# Side-chain changes in a nanobody designed against a DUF6894 protein

The target was a DUF6894 domain-containing protein from Alphaproteobacteria.

Target sequence: MAQYFLHVHNGTGFTRDEEGQDFADLTAARIGAIDGIRSILSEEVRSGALDLAGQVEVTDAAGHIALTLPFEEAVEIHRRSTTIEESL

Starting nanobody, numbered sequentially along the chain: EVQLLESGGGEVQPGGSLRLSCAASGSTFSTYPMSWYRQAPGKQREWVSTIYSHGFTNGAESVKGRFTISRDNAKNTLYLQMSSLRAEDTAVYYCARSKYGKFGRSSDIDYWGQGTLVTVKP

Predicted structure:
Amino acid sequence: MAQYFLHVHNGTGFTRDEEGQDFADLTAARIGAIDGIRSILSEEVRSGALDLAGQVEVTDAAGHIALTLPFEEAVEIHRRSTTIEESL
Amino acid sequence: EVQLLESGGGEVQPGGSLRLSCAASGSTFSTYPMSWYRQAPGKQREWVSTIYSHGFTNGAESVKGRFTISRDNAKNTLYLQMSSLRAEDTAVYYCARSKYGKFGRSSDIDYWGQGTLVTVKP
């Protein structure tokens, strides 16, 4: 059981986690961060945007970075190639 | 409007079991972290357990191995199965929903239930 802080870097800037959360281990903290990232991206999609340039920075109580999790790693993006363009 | 209603509290002997329920209205559970908190007389509200949208759970060390959070998305209902109850578990238990785009911290909660009292006899 350890305390971690989940800070967000995105297009609007930096959001510091002042409260922190207790997790069983770093794997648990990573899963919590993924859930939060997916929630952020879902809200952006509802407004017609999807910006994957952000990340969550997971630190311990001393401020040491334990994990940096890019938004892109929280989702799978599937885009099928179109082999024929119909605009012609 | 989102409303959360807890039930299942009561008196129990030490070592006993209870299952708490939280019925939600006006909300989709599946996309939000959902939590149980508790508040003993004269103490601050404390985190008990959280279930994330994909089914992963996290719980306080004081309840690990004794309390299990779960949910039934079809019924819009959150559960807390409590076993091996101790006098220290006596508290009002609250169902809570995290704000969208947040991480389930206590400061992230936007809706609280009214609470259900659990009393573990000495």

All structures and effects on binding came from computed models of the complex, and none was measured.

1. Changing nanobody asparagine 58 to glutamine, in CDR2, left predicted binding about the same. Asn58 had rested against target Phe23 and hydrogen-bonded to the backbone of target Asp22. The longer Gln58 kept the packing and bonded to the backbone of target Ala24 instead, apparently an even exchange. The starting design remained the parent, meaning the best design so far, from which each mutant was made and against which it was judged.

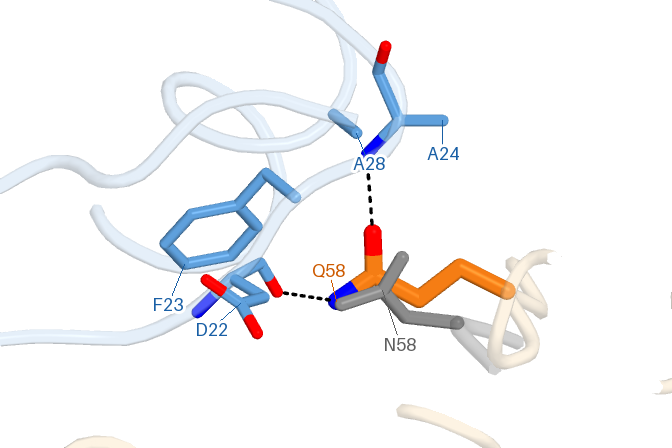
Asparagine 58 (gray) to glutamine (orange), with target Asp22, Phe23, Ala24 and Ala28 in blue. Dashes in these pictures mark polar contacts in a single prediction; the text counts only contacts that most of the models share.

2. With the change of phenylalanine 103 to asparagine, in CDR3, predicted affinity fell sharply. Phe103 had occupied a hydrophobic pocket formed by target Leu6, Val8, Ala33, Gly36, Ile40 and Val56, while its backbone bonded to target Gln21. The mutant could not be placed reliably on the target. A small polar amide was probably a poor substitute for the ring in this nonpolar space between helix and strands.

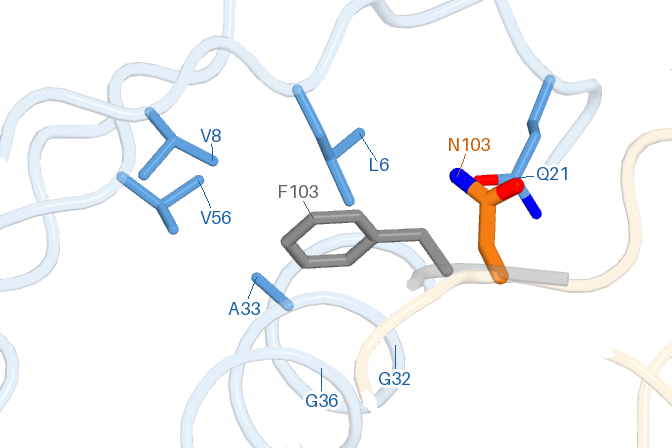
Phenylalanine 103 to asparagine, overlaid on the parent's pose, with target Leu6, Val8, Ala33 and Val56.

3. The mutant carrying serine 106 to arginine, in CDR3, showed stronger predicted binding and became the parent. Ser106 had hydrogen-bonded to target Glu19 through both its backbone and its hydroxyl, whereas Arg106 kept only the backbone bond. The contacts alone therefore did not explain the gain, although a positive charge may have suited this acidic stretch of the target.

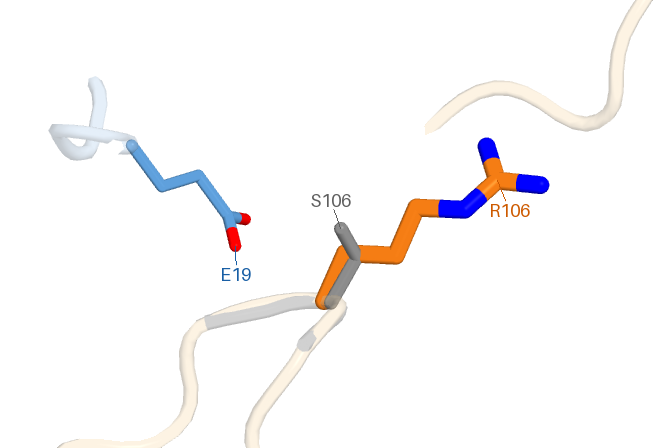
Serine 106 to arginine, beside target Glu19.

4. Changing phenylalanine 103 to tryptophan made predicted binding far weaker. The model gave no dependable arrangement of the complex, so the new contacts were unknown. Tryptophan is also aromatic, but its larger ring may not have fitted the pocket around target Leu6, Val8 and Val56. Together with the asparagine mutant, this suggested that the site selected for size and shape as well as hydrophobicity.

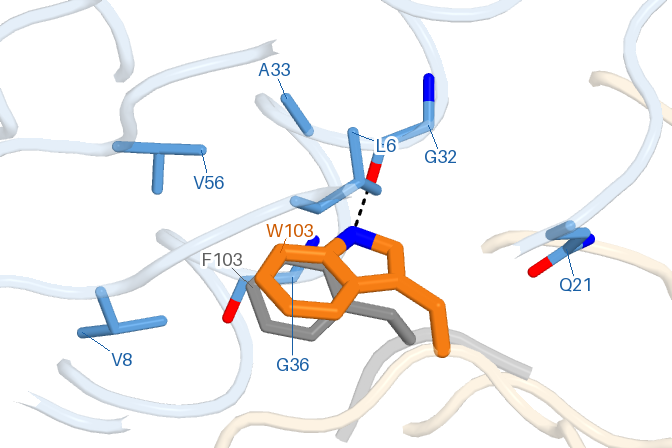
Phenylalanine 103 to tryptophan, with target Leu6, Val8, Gly36 and Val56.

5. Predicted affinity fell steeply on changing glycine 104 to lysine, in CDR3. Gly104 had only grazed target Gln21, and the mutant yielded no trustworthy complex. So slight a contact could hardly account for the loss. Glycine may have allowed a backbone turn that seated the neighbouring Phe103, or there may simply have been no room for a long side chain.

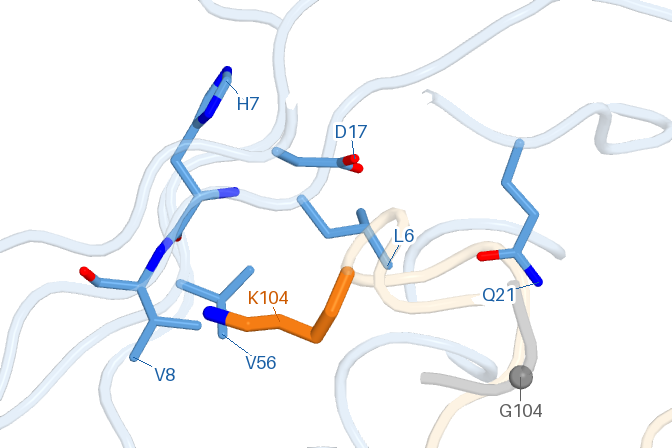
Glycine 104 to lysine, overlaid on the parent's pose, with target Leu6, His7, Val8, Asp17 and Gln21.

6. On changing tyrosine 100 to serine, in CDR3, predicted affinity rose. Tyr100 had lain against Ser42 and Glu43 of the target. Ser100 gave up the Ser42 contact but stayed against Glu43 and formed a hydrogen bond to it. A short hydroxyl side chain seemed to suit this polar part of the helix better than a bulky ring, and the change was carried forward.

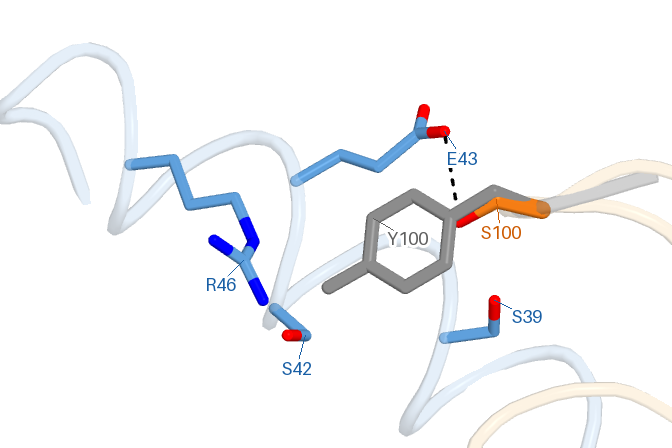
Tyrosine 100 to serine, with target Ser39, Ser42, Glu43 and Arg46.

7. The change of serine 53 to glutamate, in CDR2, gave much weaker predicted binding. Ser53 had held target Asp35 with hydrogen bonds from both its backbone and its side chain. No reliable binding mode emerged for the mutant. Glutamate removed the hydroxyl donor and would have brought a larger, negatively charged group up to the aspartate, making repulsion and crowding plausible causes.

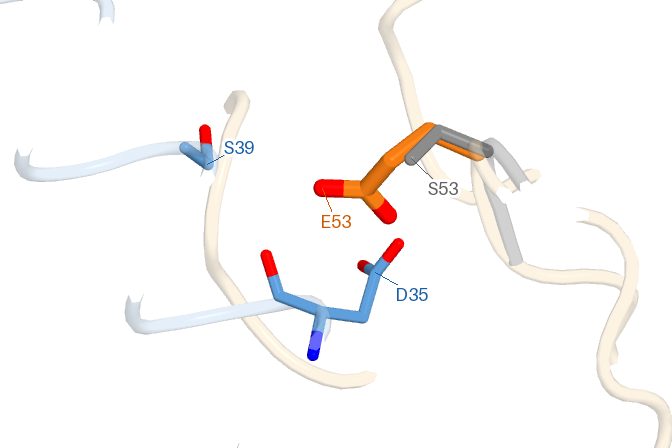
Serine 53 to glutamate, overlaid on the parent's pose, with target Asp35 and Ser39.

8. Changing proline 33 to isoleucine, in CDR1, made predicted binding far stronger. Pro33 had scarcely reached target Asp35, whereas Ile33 packed against it. The branched side chain may have filled a gap beside an aspartate already held by CDR2, and removing proline may also have relaxed the local backbone. This mutant became the parent, with Ile33 joining Ser100 and Arg106.

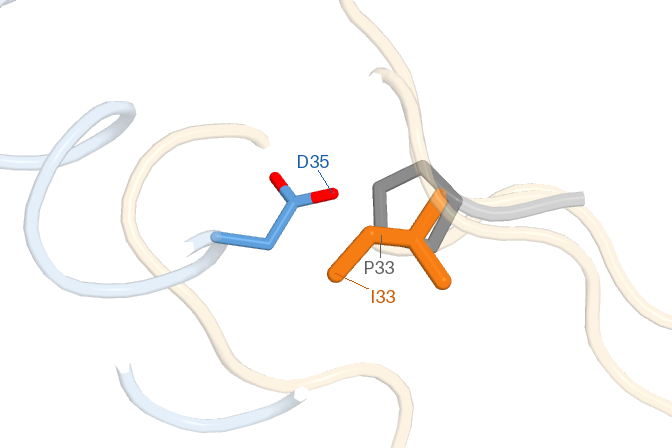
Proline 33 to isoleucine, beside target Asp35.

9. Predicted binding was weaker after the change of tyrosine 52 to histidine, in CDR2. Tyr52 had covered Gly32 and Asp35 on the target helix. His52 retained both contacts and added a hydrogen bond to Asp35, so no lost contact explained the result. The tyrosine ring perhaps matched the flat surface over the glycine more closely, an advantage that an extra polar bond could not replace.

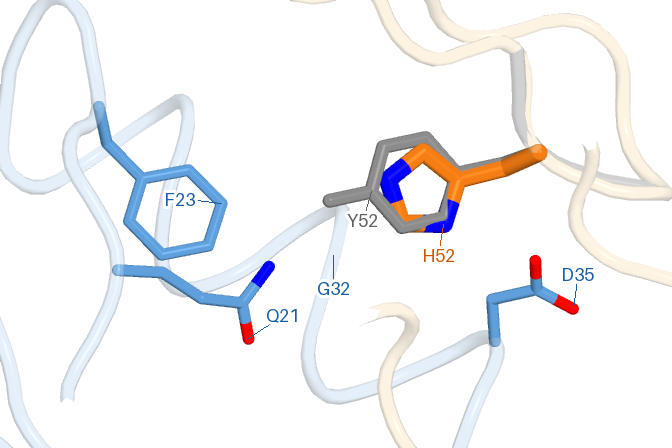
Tyrosine 52 to histidine, with target Gln21, Phe23, Gly32 and Asp35.

10. The mutant with histidine 54 to serine, in CDR2, was essentially unchanged in predicted affinity. His54 had leaned on target Asp35, and Ser54 formed a backbone hydrogen bond to that residue instead. Nanobody Ile33 also lost its packing against the aspartate. The gains and losses appeared to cancel, and the parent kept His54.

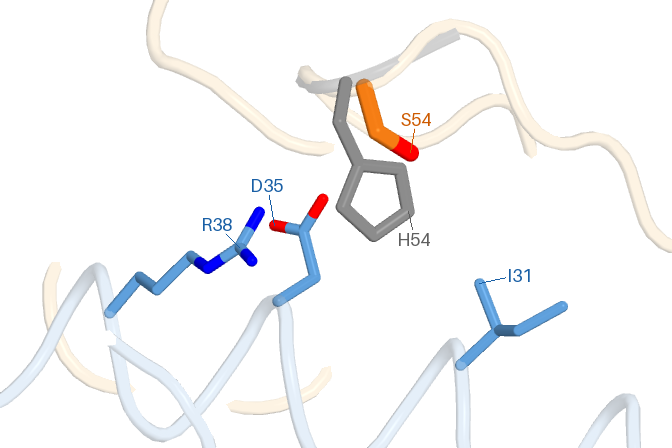
Histidine 54 to serine, with target Ile31, Asp35 and Arg38.

11. Changing tyrosine 52 to tryptophan caused predicted affinity to fall. Trp52 still lay over target Gly32 and Asp35 and now extended to target Phe23. As with histidine, an added contact accompanied a poorer result, and the contacts gave no clear reason. The fit of the ring probably mattered more than its reach, and Tyr52 was retained.

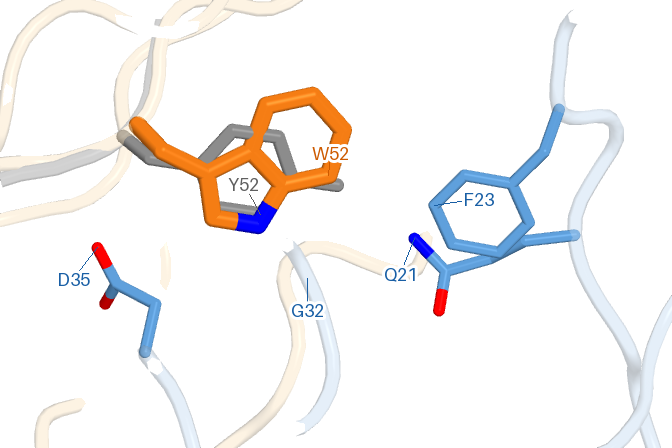
Tyrosine 52 to tryptophan, with target Gln21, Phe23, Gly32 and Asp35.

12. After the change of lysine 102 to leucine, in CDR3, predicted binding was much weaker. Lys102 had made only glancing contact with target Gly36 and Ser39, and Leu102 brushed Gly36 alone. This small difference did not explain so large an effect. The lysine may have contributed through longer-range attraction to the acidic target, or by favouring a suitable loop shape.

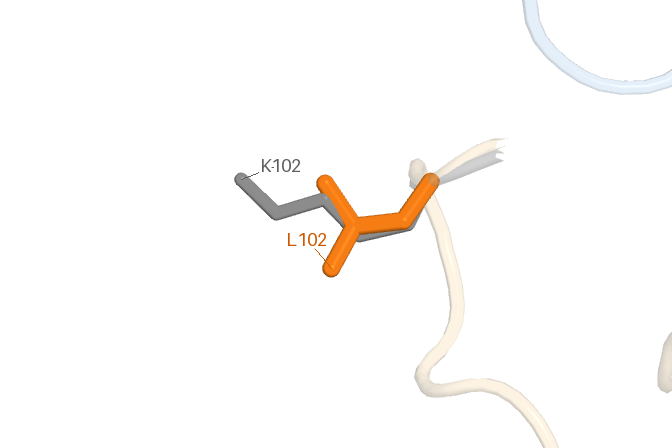
Lysine 102 to leucine, with no target residue near enough to be drawn.

13. A large fall in predicted affinity followed the change of arginine 105 to serine, in CDR3. Arg105 had stretched along target Asp17, Glu19 and Gln21 and formed a salt bridge with Asp17. Ser105 touched Gln21 and hydrogen-bonded to Glu19, while nanobody Glu61 gained a contact with target Met1. These interactions apparently could not make up for the salt bridge and the packing of the long side chain.

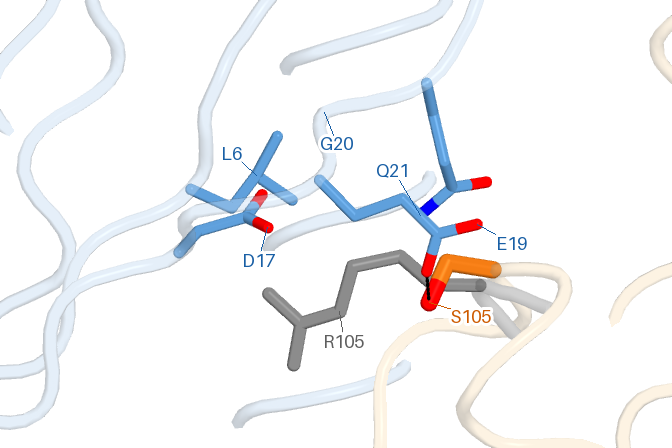
Arginine 105 to serine, with target Asp17, Glu19, Gly20 and Gln21.

14. The mutant carrying arginine 105 to tyrosine had far weaker predicted binding. Its position on the target was too uncertain for contacts to be assigned. Tyrosine offered bulk and a hydrogen-bonding group but no positive charge to pair with target Asp17, which suggested that size alone was insufficient here.

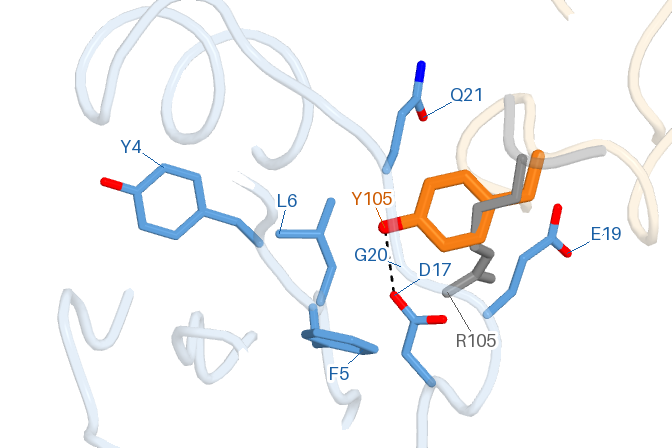
Arginine 105 to tyrosine, with target Tyr4, Leu6, Asp17, Glu19 and Gln21.

15. With arginine 105 to histidine, predicted affinity fell by a wide margin. His105 contacted target Asp17, Glu19, Gly20 and Gln21 and hydrogen-bonded to Asp17 and Gln21, but made no salt bridge. Elsewhere, nanobody Tyr52 gained a bond to target Gln21, Phe103 lost its backbone bond to that residue, and Ile33 came away from target Asp35. Since histidine is mostly neutral at physiological pH, all three replacements pointed to a need for the charge and reach of arginine.

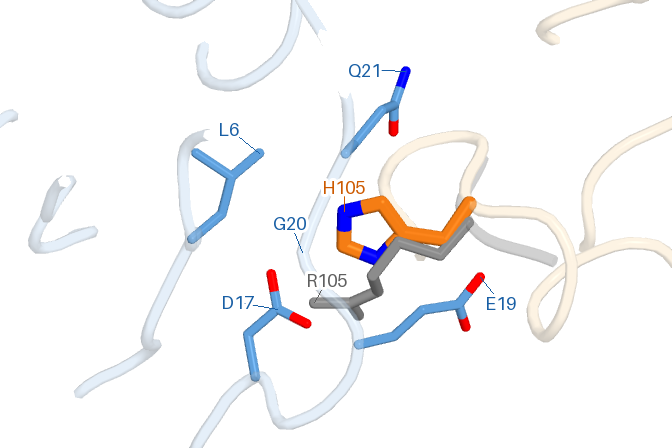
Arginine 105 to histidine, with target Asp17, Glu19, Gly20 and Gln21.

16. Changing tyrosine 52 to serine left predicted binding far weaker. Ser52 touched and hydrogen-bonded to target Asp35 but no longer covered target Gly32. Nanobody Ser53 lost its hydrogen bonds to Asp35 and Ile33 lost its packing there, although Glu61 picked up a contact with target Met1. The loss exceeded those seen with histidine and tryptophan, suggesting that a ring at position 52 helped to hold neighbouring residues against the helix.

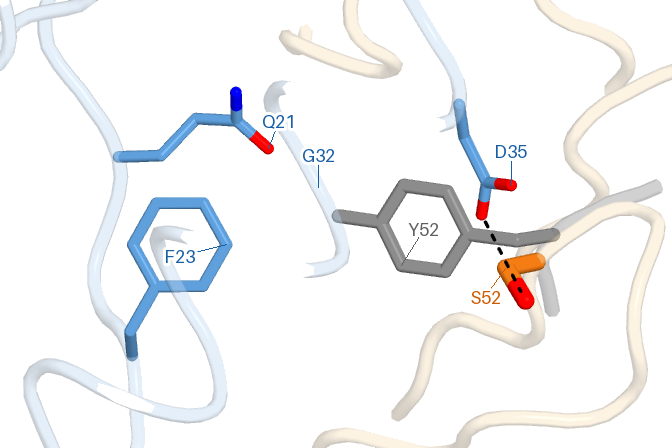
Tyrosine 52 to serine, with target Gln21, Phe23, Gly32 and Asp35.

17. The change of glycine 101 to valine, in CDR3, brought a steep fall in predicted affinity. The backbone of Gly101 had hydrogen-bonded to target Ser39, and the mutant could not be modelled on the target with confidence. A branched side chain probably obstructed this close approach to the helix or restricted the conformation of the loop, and the parent was kept.

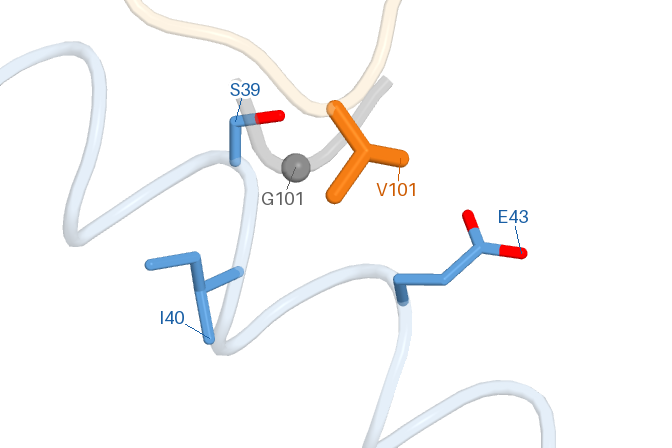
Glycine 101 to valine, with target Ser39, Ile40 and Glu43.

The best design overall was mutant 8, which combined proline 33 to isoleucine, tyrosine 100 to serine and serine 106 to arginine. Its predicted binding was far stronger than that of the starting nanobody, and its interface was modelled with confidence.

Final sequence: EVQLLESGGGEVQPGGSLRLSCAASGSTFSTYIMSWYRQAPGKQREWVSTIYSHGFTNGAESVKGRFTISRDNAKNTLYLQMSSLRAEDTAVYYCARSKSGKFGRRSDIDYWGQGTLVTVKP

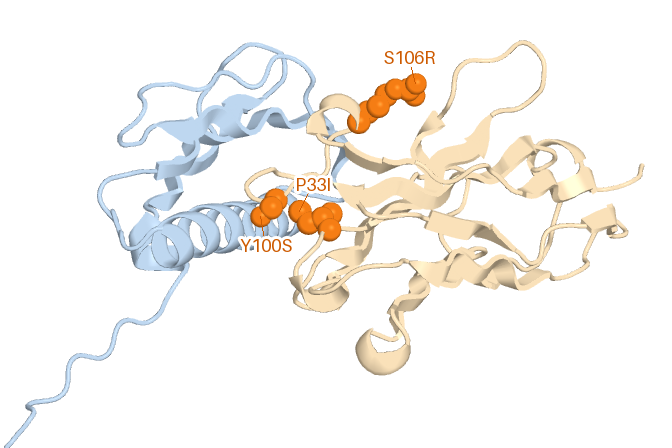
The whole final complex, with the target in pale blue, the nanobody in pale orange and the side chains that differ from the start as orange spheres.

Taken together, the predictions favoured a binder that engaged three features of the target. The hydrophobic pocket between helix and strands was best served by nanobody Phe103, in a loop that retained Gly101, Lys102 and Gly104. The acidic loop bearing target Asp17 and Glu19 favoured positive charge, with nanobody Arg105 forming the salt bridge and the Arg106 backbone and Ser107 bonding to Glu19. The helix surface around target Gly32 and Asp35 favoured tyrosine at nanobody position 52, a small hydrogen-bond donor at 53 and a branched hydrophobic residue at 33. Farther along that helix, a small polar residue was preferred at 100, where serine bonded to target Ser39 and Glu43 in the final model. Nanobody Phe56 lay against target Ala28 and Ile31 but was never varied, while positions 54 and 58 each tolerated the one polar alternative tried.

The predictions argued against placing an acidic residue at nanobody position 53, removing the positive charge at 102 or 105, putting bulky side chains in place of the glycines at 101 and 104, and making the side chains at 52 and 103 either larger or smaller. At positions 52 and 105, new contacts did not compensate in the models for giving up a side chain of suitable shape or charge.